# Side-chain swaps in a nanobody against a Paenibacillus PRD domain-containing protein

Target, a PRD domain-containing protein from Paenibacillus (possibly a single domain of it): MFNLNEVMEEIPQKTEASAEKLEIVQTLLTDLRLMSEDISLSIPHTKAVIIGIHLLAFLRRVDLDEYLPEIEPEMFEELSTESIELSKRLFSSYQFPPTRKLDDAEVFFLAVHFEAAKSN

Starting nanobody (VHH): QVQLQESGGGLVQAGGSLRLSCAASGSSFSNNTEGWYRQAPGKQRELVAAIIFGALIFYANSVKGRFTISRDNAANTVYLQMNSLKPEDTAVYYCNVLRPGDGEPAANYWGQGTQVTVSS

The two are predicted to dock like this:
Amino acid sequence: MFNLNEVMEEIPQKTEASAEKLEIVQTLLTDLRLMSEDISLSIPHTKAVIIGIHLLAFLRRVDLDEYLPEIEPEMFEELSTESIELSKRLFSSYQFPPTRKLDDAEVFFLAVHFEAAKSN
Amino acid sequence: QVQLQESGGGLVQAGGSLRLSCAASGSSFSNNTEGWYRQAPGKQRELVAAIIFGALIFYANSVKGRFTISRDNAANTVYLQMNSLKPEDTAVYYCNVLRPGDGEPAANYWGQGTQVTVSS
């Protein structure tokens, strides 16, 4: 399981981020650590840094009112129910702006990171 | 910026084979989703095959067992090997690279397409 302090030290070394967004990512990664322990998923440090950077990119998309391209529903067939559900749980802990909806592409790409973590 | 160069399309008899190539420049394939879509006249564009984060592979049911997606990381190139081709495989085939925004801005890149025509 990743160390939150070490992950949060590394993220700004790899990408630009505001203090505000880093605080949000820290909260989301705290939630992720608890949720992944509930399902016995151990996320290593390197994967947690990548997930944190992905969450920063998500926050930038929210700020810019941008969406990822639509994905075909069939692509979910390659992901475990566990990974999809973890993605949905993590996004449910984030307070979206009133005009922003969670779309399938965001659920999918975050779930791919969780699926990849199961292999390491 | 990613630029995609497709090649390998053409005319082939039913039962034949073709190999499509999609060379990417301007970025590595790390943390990308690479895929092939096709569009027949009068139909919607459909996903054919994808490699997700260099690990998970998806195929449309209509091509399973006949098509194989692969990549050469050193050449920064994605391939679609198409065997046992049928007239219904006739379409323009598009290479797609989806960058989910892990340390880079999210983006969706398309090639110009390559025509595949399968004669009966």
């Amino acid at each position: 399981m990743f160390n939150l302090n070490e992950v949060m030290e590394e993220i700004p070394q790899k990408t630009e981020a505001s203090a505000e967004k880093l605080e949000i990512v820290q909260t989301l990664l705290t939630d992720l650590r608890l949720m992944s322990e509930d399902i016995s998923l151990s996320i290593p440090h390197t994967k947690a840094v990548i997930i944190g950077i992905h969450l920063l990119a998500f926050l930038r998309r929210v700020d810019l009112d941008e969406y990822l391209p639509e994905i075909e529903p069939e692509m979910f067939e390659e992901l475990s129910t566990e990974s999809i559900e973890l993605s949905k749980r993590l996004f449910s802990s984030y307070q979206f702006p009133p005009t922003r909806k969670l779309d399938d592409a965001e659920v999918f790409f975050l779930a791919v990171h969780f699926e990849a973590a199961k292999s390491n | 910026q990613v630029q995609l160069q497709e090649s390998g399309g053409g005319l082939v008899q039913a039962g034949g084979s073709l190999r499509l190539s999609c060379a990417a420049s301007g970025s590595s394939f790390s943390n990308n989703t690479e895929g092939w879509y096709r569009q027949a006249p009068g139909k919607q564009r459909e996903l054919v095959a994808a490699i997700i984060f260099g690990a998970l592979i998806f195929y449309a049911n209509s091509v399973k067992g006949r098509f194989t997606i692969s990549r050469d990381n050193a050449a920064n190139t994605v391939y679609l090997q198409m065997n046992s081709l049928k007239p219904e495989d006739t379409a323009v085939y598009y290479c797609n690279v989806l960058r989910p925004g892990d340390g880079e801005p999210a983006a969706n890149y398309w090639g110009q397409g390559t025509q595949v025509t399968v004669s009966s």

The site was mostly helical. The nanobody's CDR2 lay against a hydrophobic patch formed by target M75, F108, F109 and V112, while CDR3 reached target H54, R61, P69, F109 and H113. Residues are numbered sequentially along each chain, without an antibody numbering scheme.

Every structure and binding outcome here was computed, not measured. Each round made swaps in the running best, and these were carried forward only if predicted binding improved.

## Round 1

F53W/F58I/D102I changed three binder residues. F53 had rested on target F109, V112 and H113, and F58 on target E74, M75 and E78. D102 had hydrogen-bonded to target H54 and H113.

Binding was predicted to weaken relative to the starting design. The variant could not be placed reliably on the target, so no single swap could be blamed.

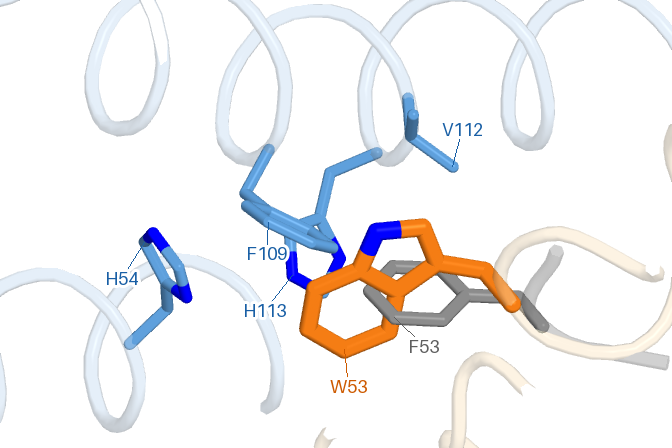
F53W near target H54, F109, V112 and H113, with the variant laid onto the earlier pose (old side chain gray, new orange, target residues blue). These views use one predicted model apiece and draw its polar contacts as dashes; the description keeps to bonds found in a majority of the models.

## Round 2

A55E/F58Y/D102V revisited binder F58, beside target M75, and D102, between the target histidines. It also changed A55 in CDR2, which had no steady partner.

Here the swaps greatly raised predicted binding, and the variant became the running best. E55 formed a salt bridge with target K47 and leaned on A116. Y58 stayed on target M75, while V102 gave up the hydrogen bonds and only grazed target A57. Binder I52 gained target F109, and binder L56 gained E78 and V112. The new charge pair and snugger CDR2 plausibly helped, though no swap was tested alone.

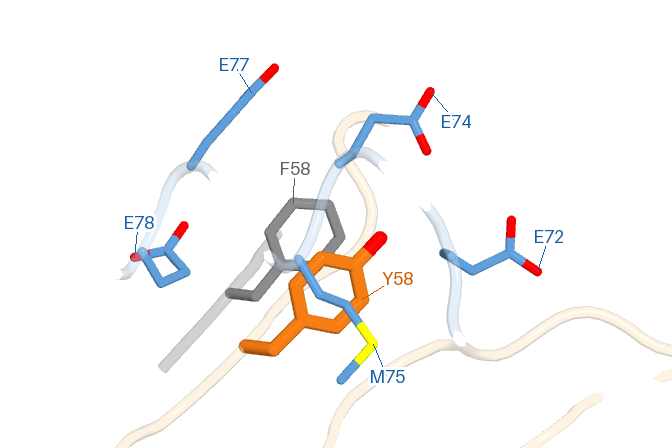
F58Y with target E72, E74, M75, E77 and E78.

## Round 3

V102Y/G103L/N108E altered three lightly engaged CDR3 residues. V102 had brushed target A57, G103 target T15, A57 and R60, and N108 target P69.

With the running best as the baseline, predicted affinity fell sharply. Y102 settled on target I53 and H54, L103 skimmed K14 and T15, and E108 met P69. However, binder P100 lost target L68 and F109, suggesting that the added bulk or charge unseated the loop.

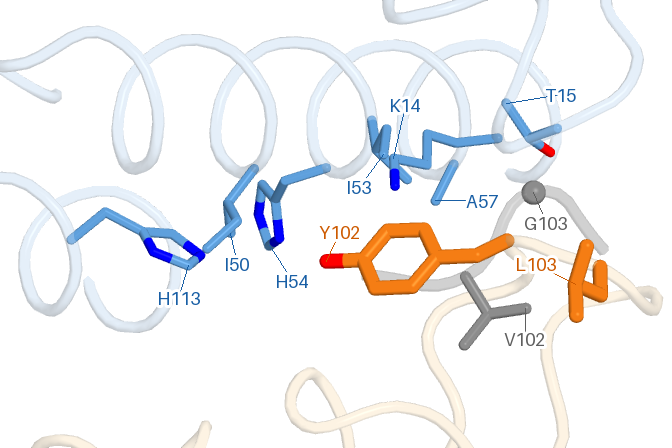
V102Y/G103L with target K14, T15, I53, H54 and A57.

## Round 4

E104R reversed the charge of a CDR3 residue that had lightly touched target R60.

The variant showed much lower predicted binding and had no dependable pose. A positive side chain beside target R60, with R61 next door, would probably be repelled.

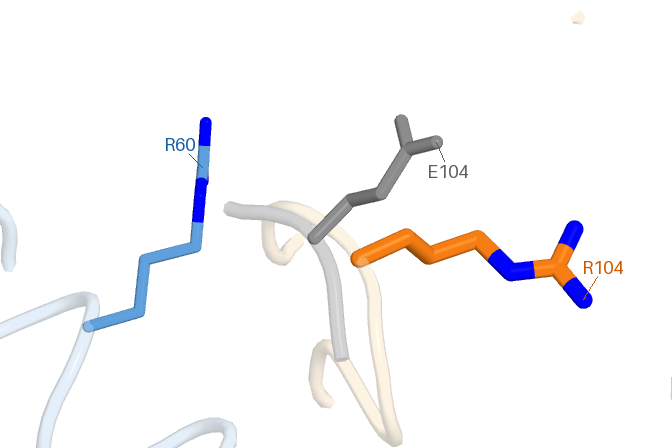
E104R with target R60.

## Round 5

G103H put a ring on the CDR3 glycine that had skirted target T15, A57 and R60.

The swap greatly weakened modelled binding. H103 hydrogen-bonded to target T15, lay against T15 and E16, and made a backbone hydrogen bond to R60. Binder F53 and V102 also gained neighbors, but F53 lost target V112, and P100 lost L68 and F109. The new contacts apparently came at the expense of more valuable hydrophobic ones.

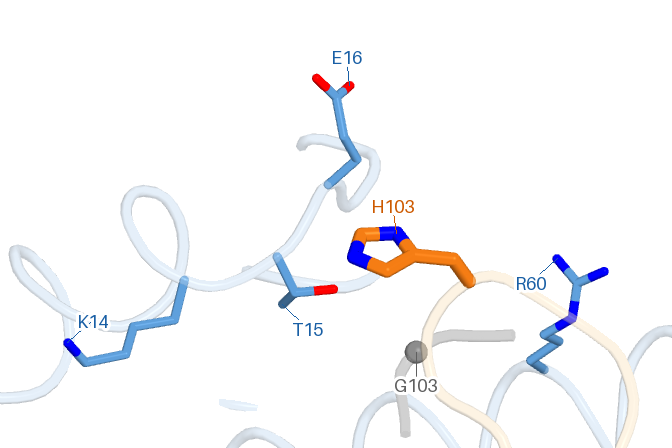
G103H with target K14, T15, E16 and R60.

## Round 6

Y58L replaced the CDR2 ring resting on target M75 with a branched aliphatic side chain.

The prediction was for far weaker binding than the running best, and no trustworthy pose emerged. Leucine is hydrophobic too, so the flat aromatic face was probably what mattered.

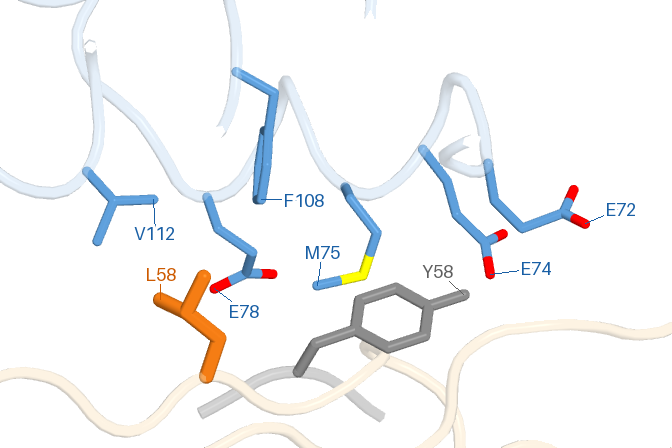
Y58L with target E74, M75, E78 and F108.

## Round 7

F53N made a smaller, polar residue of the binder ring that had covered target F109, V112 and H113.

Here the swap lowered predicted binding steeply. N53 only brushed target V112 and H113, and binder P100 lost L68 and F109. An amide likely could not cover this largely nonpolar surface as the phenyl ring had.

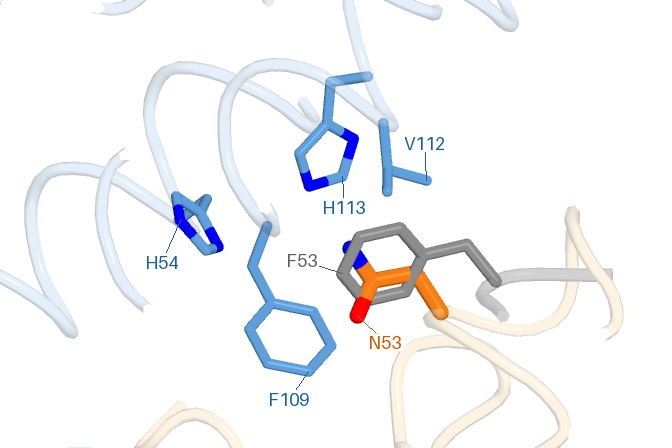
F53N with target H54, F109, V112 and H113.

## Round 8

I52L/Y58I/N108R changed both CDR2 and CDR3. Binder I52 had nestled among target M75, F108, F109 and V112, Y58 had lain on M75, and N108 had grazed P69.

Against the running best, computed affinity dropped, and the pose shifted. L52 kept only target F108 and V112, I58 met M75 and E78, and R108 lay on P69 and hydrogen-bonded to the E70 backbone. Binder E55 gained a hydrogen bond to target H113, but binder L56 lost E78 and P100 lost L68 and F109. Poorer hydrophobic fit may have outweighed the new bonds, though the swaps could not be separated.

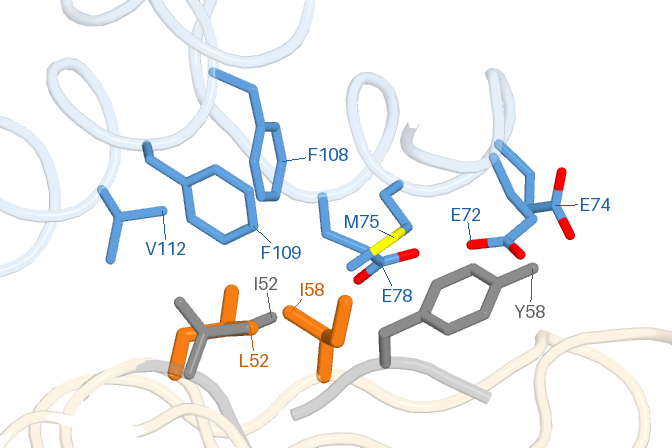
I52L/Y58I with target M75, E78, F108, F109 and V112.

## Round 9

P100T replaced the CDR3 proline that had sat against target L68 and F109 and made a backbone hydrogen bond to R61.

The variant showed reduced predicted binding. T100 retained only target L68. Proline restricts the backbone, and the loop may have been less well held without it.

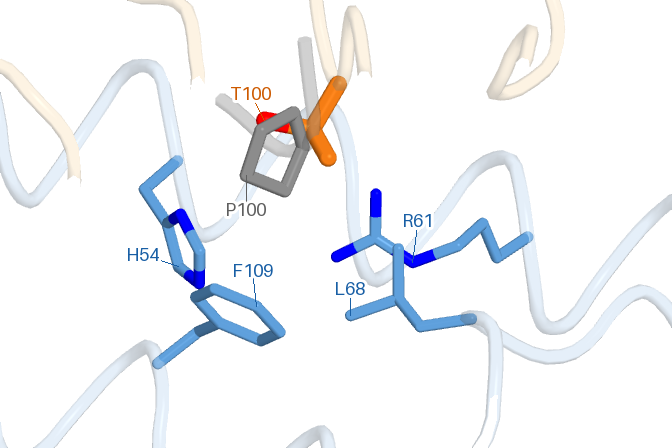
P100T with target H54, R61, L68 and F109.

## Round 10

N31G/L98M/G103Y involved CDR1 and CDR3. Binder N31 had brushed target I50, I53 and H113, L98 had bridged P69 and F109, and G103 had passed near T15, A57 and R60.

The swaps weakened predicted binding severely. G31 had no steady contact, M98 kept both partners, and Y103 reached target I53, while binder P100 lost L68. Bulk at 103 was a plausible culprit, as in round 5, but the other swaps may have contributed.

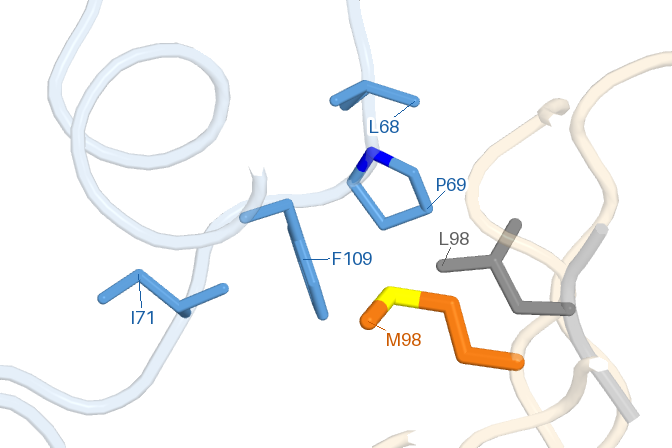
L98M with target L68, P69, I71 and F109.

## Round 11

L98I moved the branch point of the binder side chain spanning target P69 and F109.

Binding was predicted to be much weaker than for the running best. I98 kept target P69 but lost F109, and binder P100 lost L68 and F109, although binder L56 gained E115. Branching nearer the backbone probably cost the reach needed for F109.

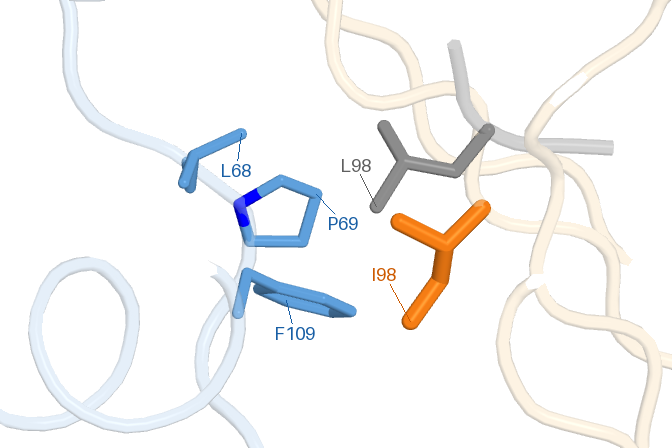
L98I with target L68, P69 and F109.

## Round 12

N108D gave a negative charge to the binder amide that had grazed target P69.

Here predicted binding fell a long way. D108 formed a salt bridge with target R61, but the nanobody adopted a different pose. The charge may have drawn it away from a better overall fit.

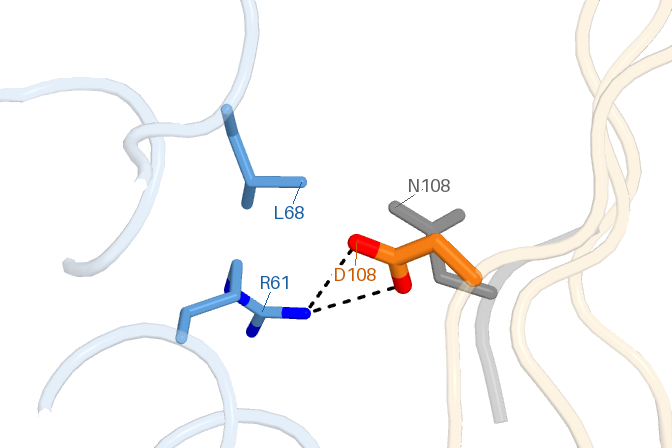
N108D with target R61 and L68, the old binder laid onto the new pose.

## Round 13

N108Q lengthened that same binder residue beside target P69 by one methylene, keeping it neutral.

With the running best as the baseline, the swap raised predicted affinity and was carried forward. Q108 still only brushed target P69, so the contacts did not explain the gain.

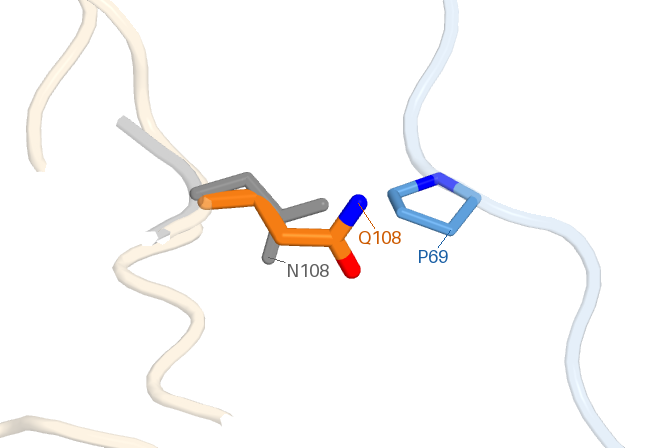
N108Q with target P69.

## Round 14

F53Y/L56F/L98I changed three hydrophobic binder residues. F53 had covered target F109, V112 and H113, binder L56 had fitted among E78, L79, F108 and V112, and L98 had spanned P69 and F109.

The variant showed greatly reduced predicted binding and could not be placed with confidence. L98I had already been costly alone, so this said little about the larger side chains in CDR2.

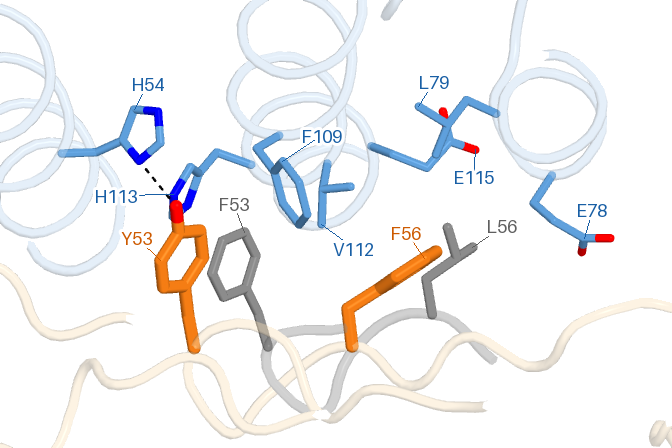
F53Y/L56F with target E78, L79, F109, V112 and H113.

## Round 15

G103P stiffened CDR3 at the glycine that had been lightly touching target A57 and R60.

The swap improved predicted binding and joined the running best. P103 sat against target L56 and A57, and binder F53 gained target H54. Unlike histidine, leucine or tyrosine, the compact proline probably filled the space and steadied the loop without displacing it.

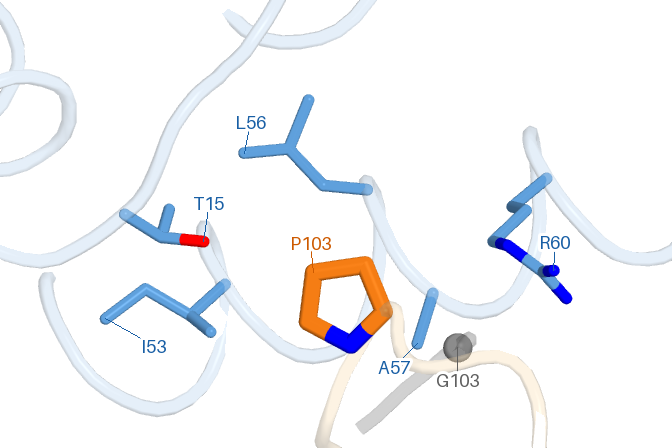
G103P with target T15, I53, L56, A57 and R60.

## Round 16

N31R/P100T/P105Y changed binder N31, which had grazed target I50, and P105, which had grazed R60. It also replaced P100, which had contacted target R61, L68 and F109.

The prediction was for much weaker binding than the running best. R31 lay on target I50, Y105 still only brushed R60, and T100 kept all of the proline's contacts this time. Binder P103 gained target T15 and a backbone hydrogen bond to R60, while F53 lost H54. These contacts explained little, but removing two prolines may have loosened CDR3.

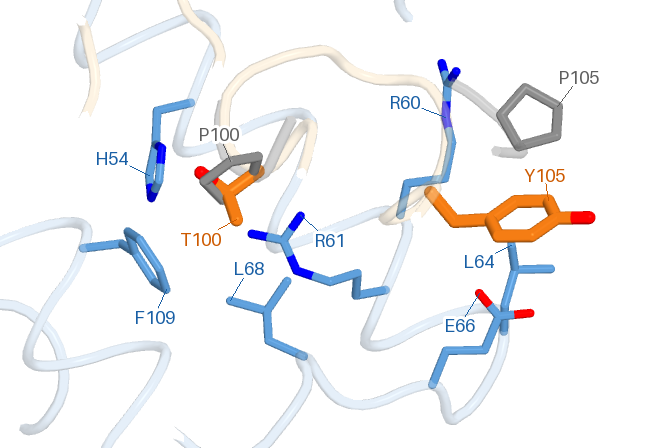
P100T/P105Y with target R60, R61, L68 and F109.

## Round 17

P105D placed an acid at the binder position skimming target R60.

Here predicted binding held about steady, so the running best was retained. D105 formed no salt bridge, and a backbone hydrogen bond to target R60 simply passed from binder E104 to P103. Nearby opposite charges evidently did not guarantee a gain.

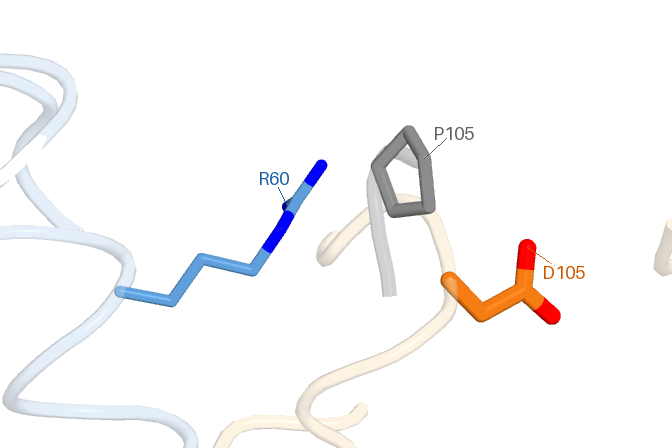
P105D with target R60.

## Round 18

Y58R replaced the binder ring lying on target E74 and M75 with a long, positive side chain.

Compared with the running best, predicted affinity dropped sharply, and no reliable pose was found. Despite the nearby target glutamates, charge seemed no substitute for a ring against M75.

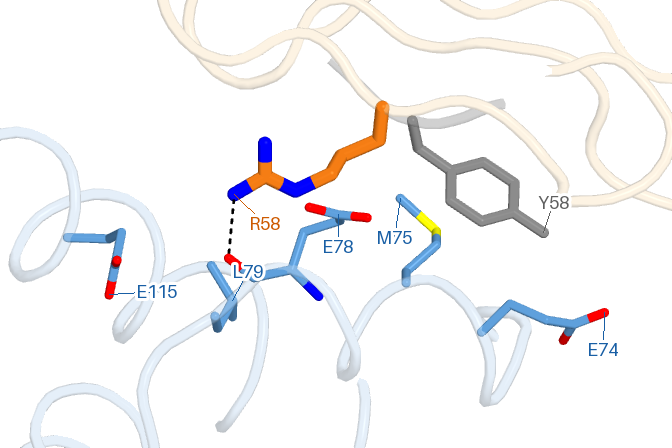
Y58R with target E74, M75, E78, L79 and E115.

## What the predictions favor

The overall best came from round 15 and carried A55E/F58Y/D102V/G103P/N108Q. It was predicted to bind far better than the starting nanobody, with a confidently modelled interface.

Final nanobody: QVQLQESGGGLVQAGGSLRLSCAASGSSFSNNTEGWYRQAPGKQRELVAAIIFGELIYYANSVKGRFTISRDNAANTVYLQMNSLKPEDTAVYYCNVLRPGVPEPAAQYWGQGTQVTVSS

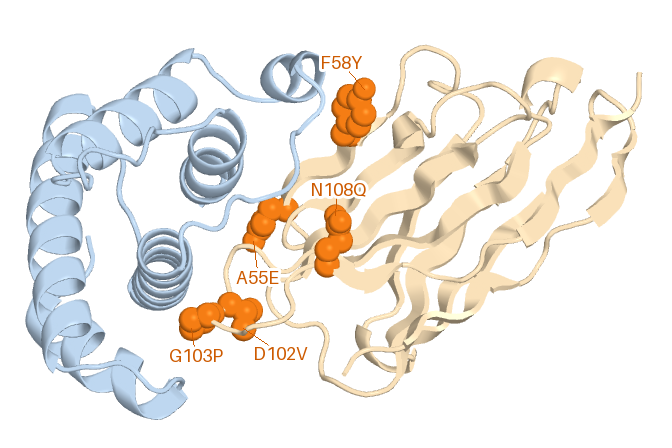
The whole final complex, with the target pale blue, the binder pale orange and side chains that differ from the start as orange spheres.

The predictions favor close hydrophobic coverage of target M75, F108, F109 and V112. On the binder, that means keeping I52 and L56, phenylalanine at 53 and an aromatic ring at 58. Leucine at 98 and proline at 100 extend the coverage to target L68 and P69, and P100 also offers a backbone hydrogen bond to R61.

Around this core, the models favor a compact proline at binder 103 against target L56 and A57, and a neutral glutamine at 108. They also favor keeping binder E104 near target R60. Glutamate at 55, paired with target K47, and a small valine at 102 belong to the best design, although their separate contributions are unknown. Binder 105 tolerated aspartate.

The predictions argue against bulky side chains at binder 103, a positive charge at 104, either charge at 108, isoleucine at 98, and losing the rings at 53, 58 or 100. New hydrogen bonds and salt bridges did not pay when they came with a changed pose or loosened the binder's hold on target L68 and F109.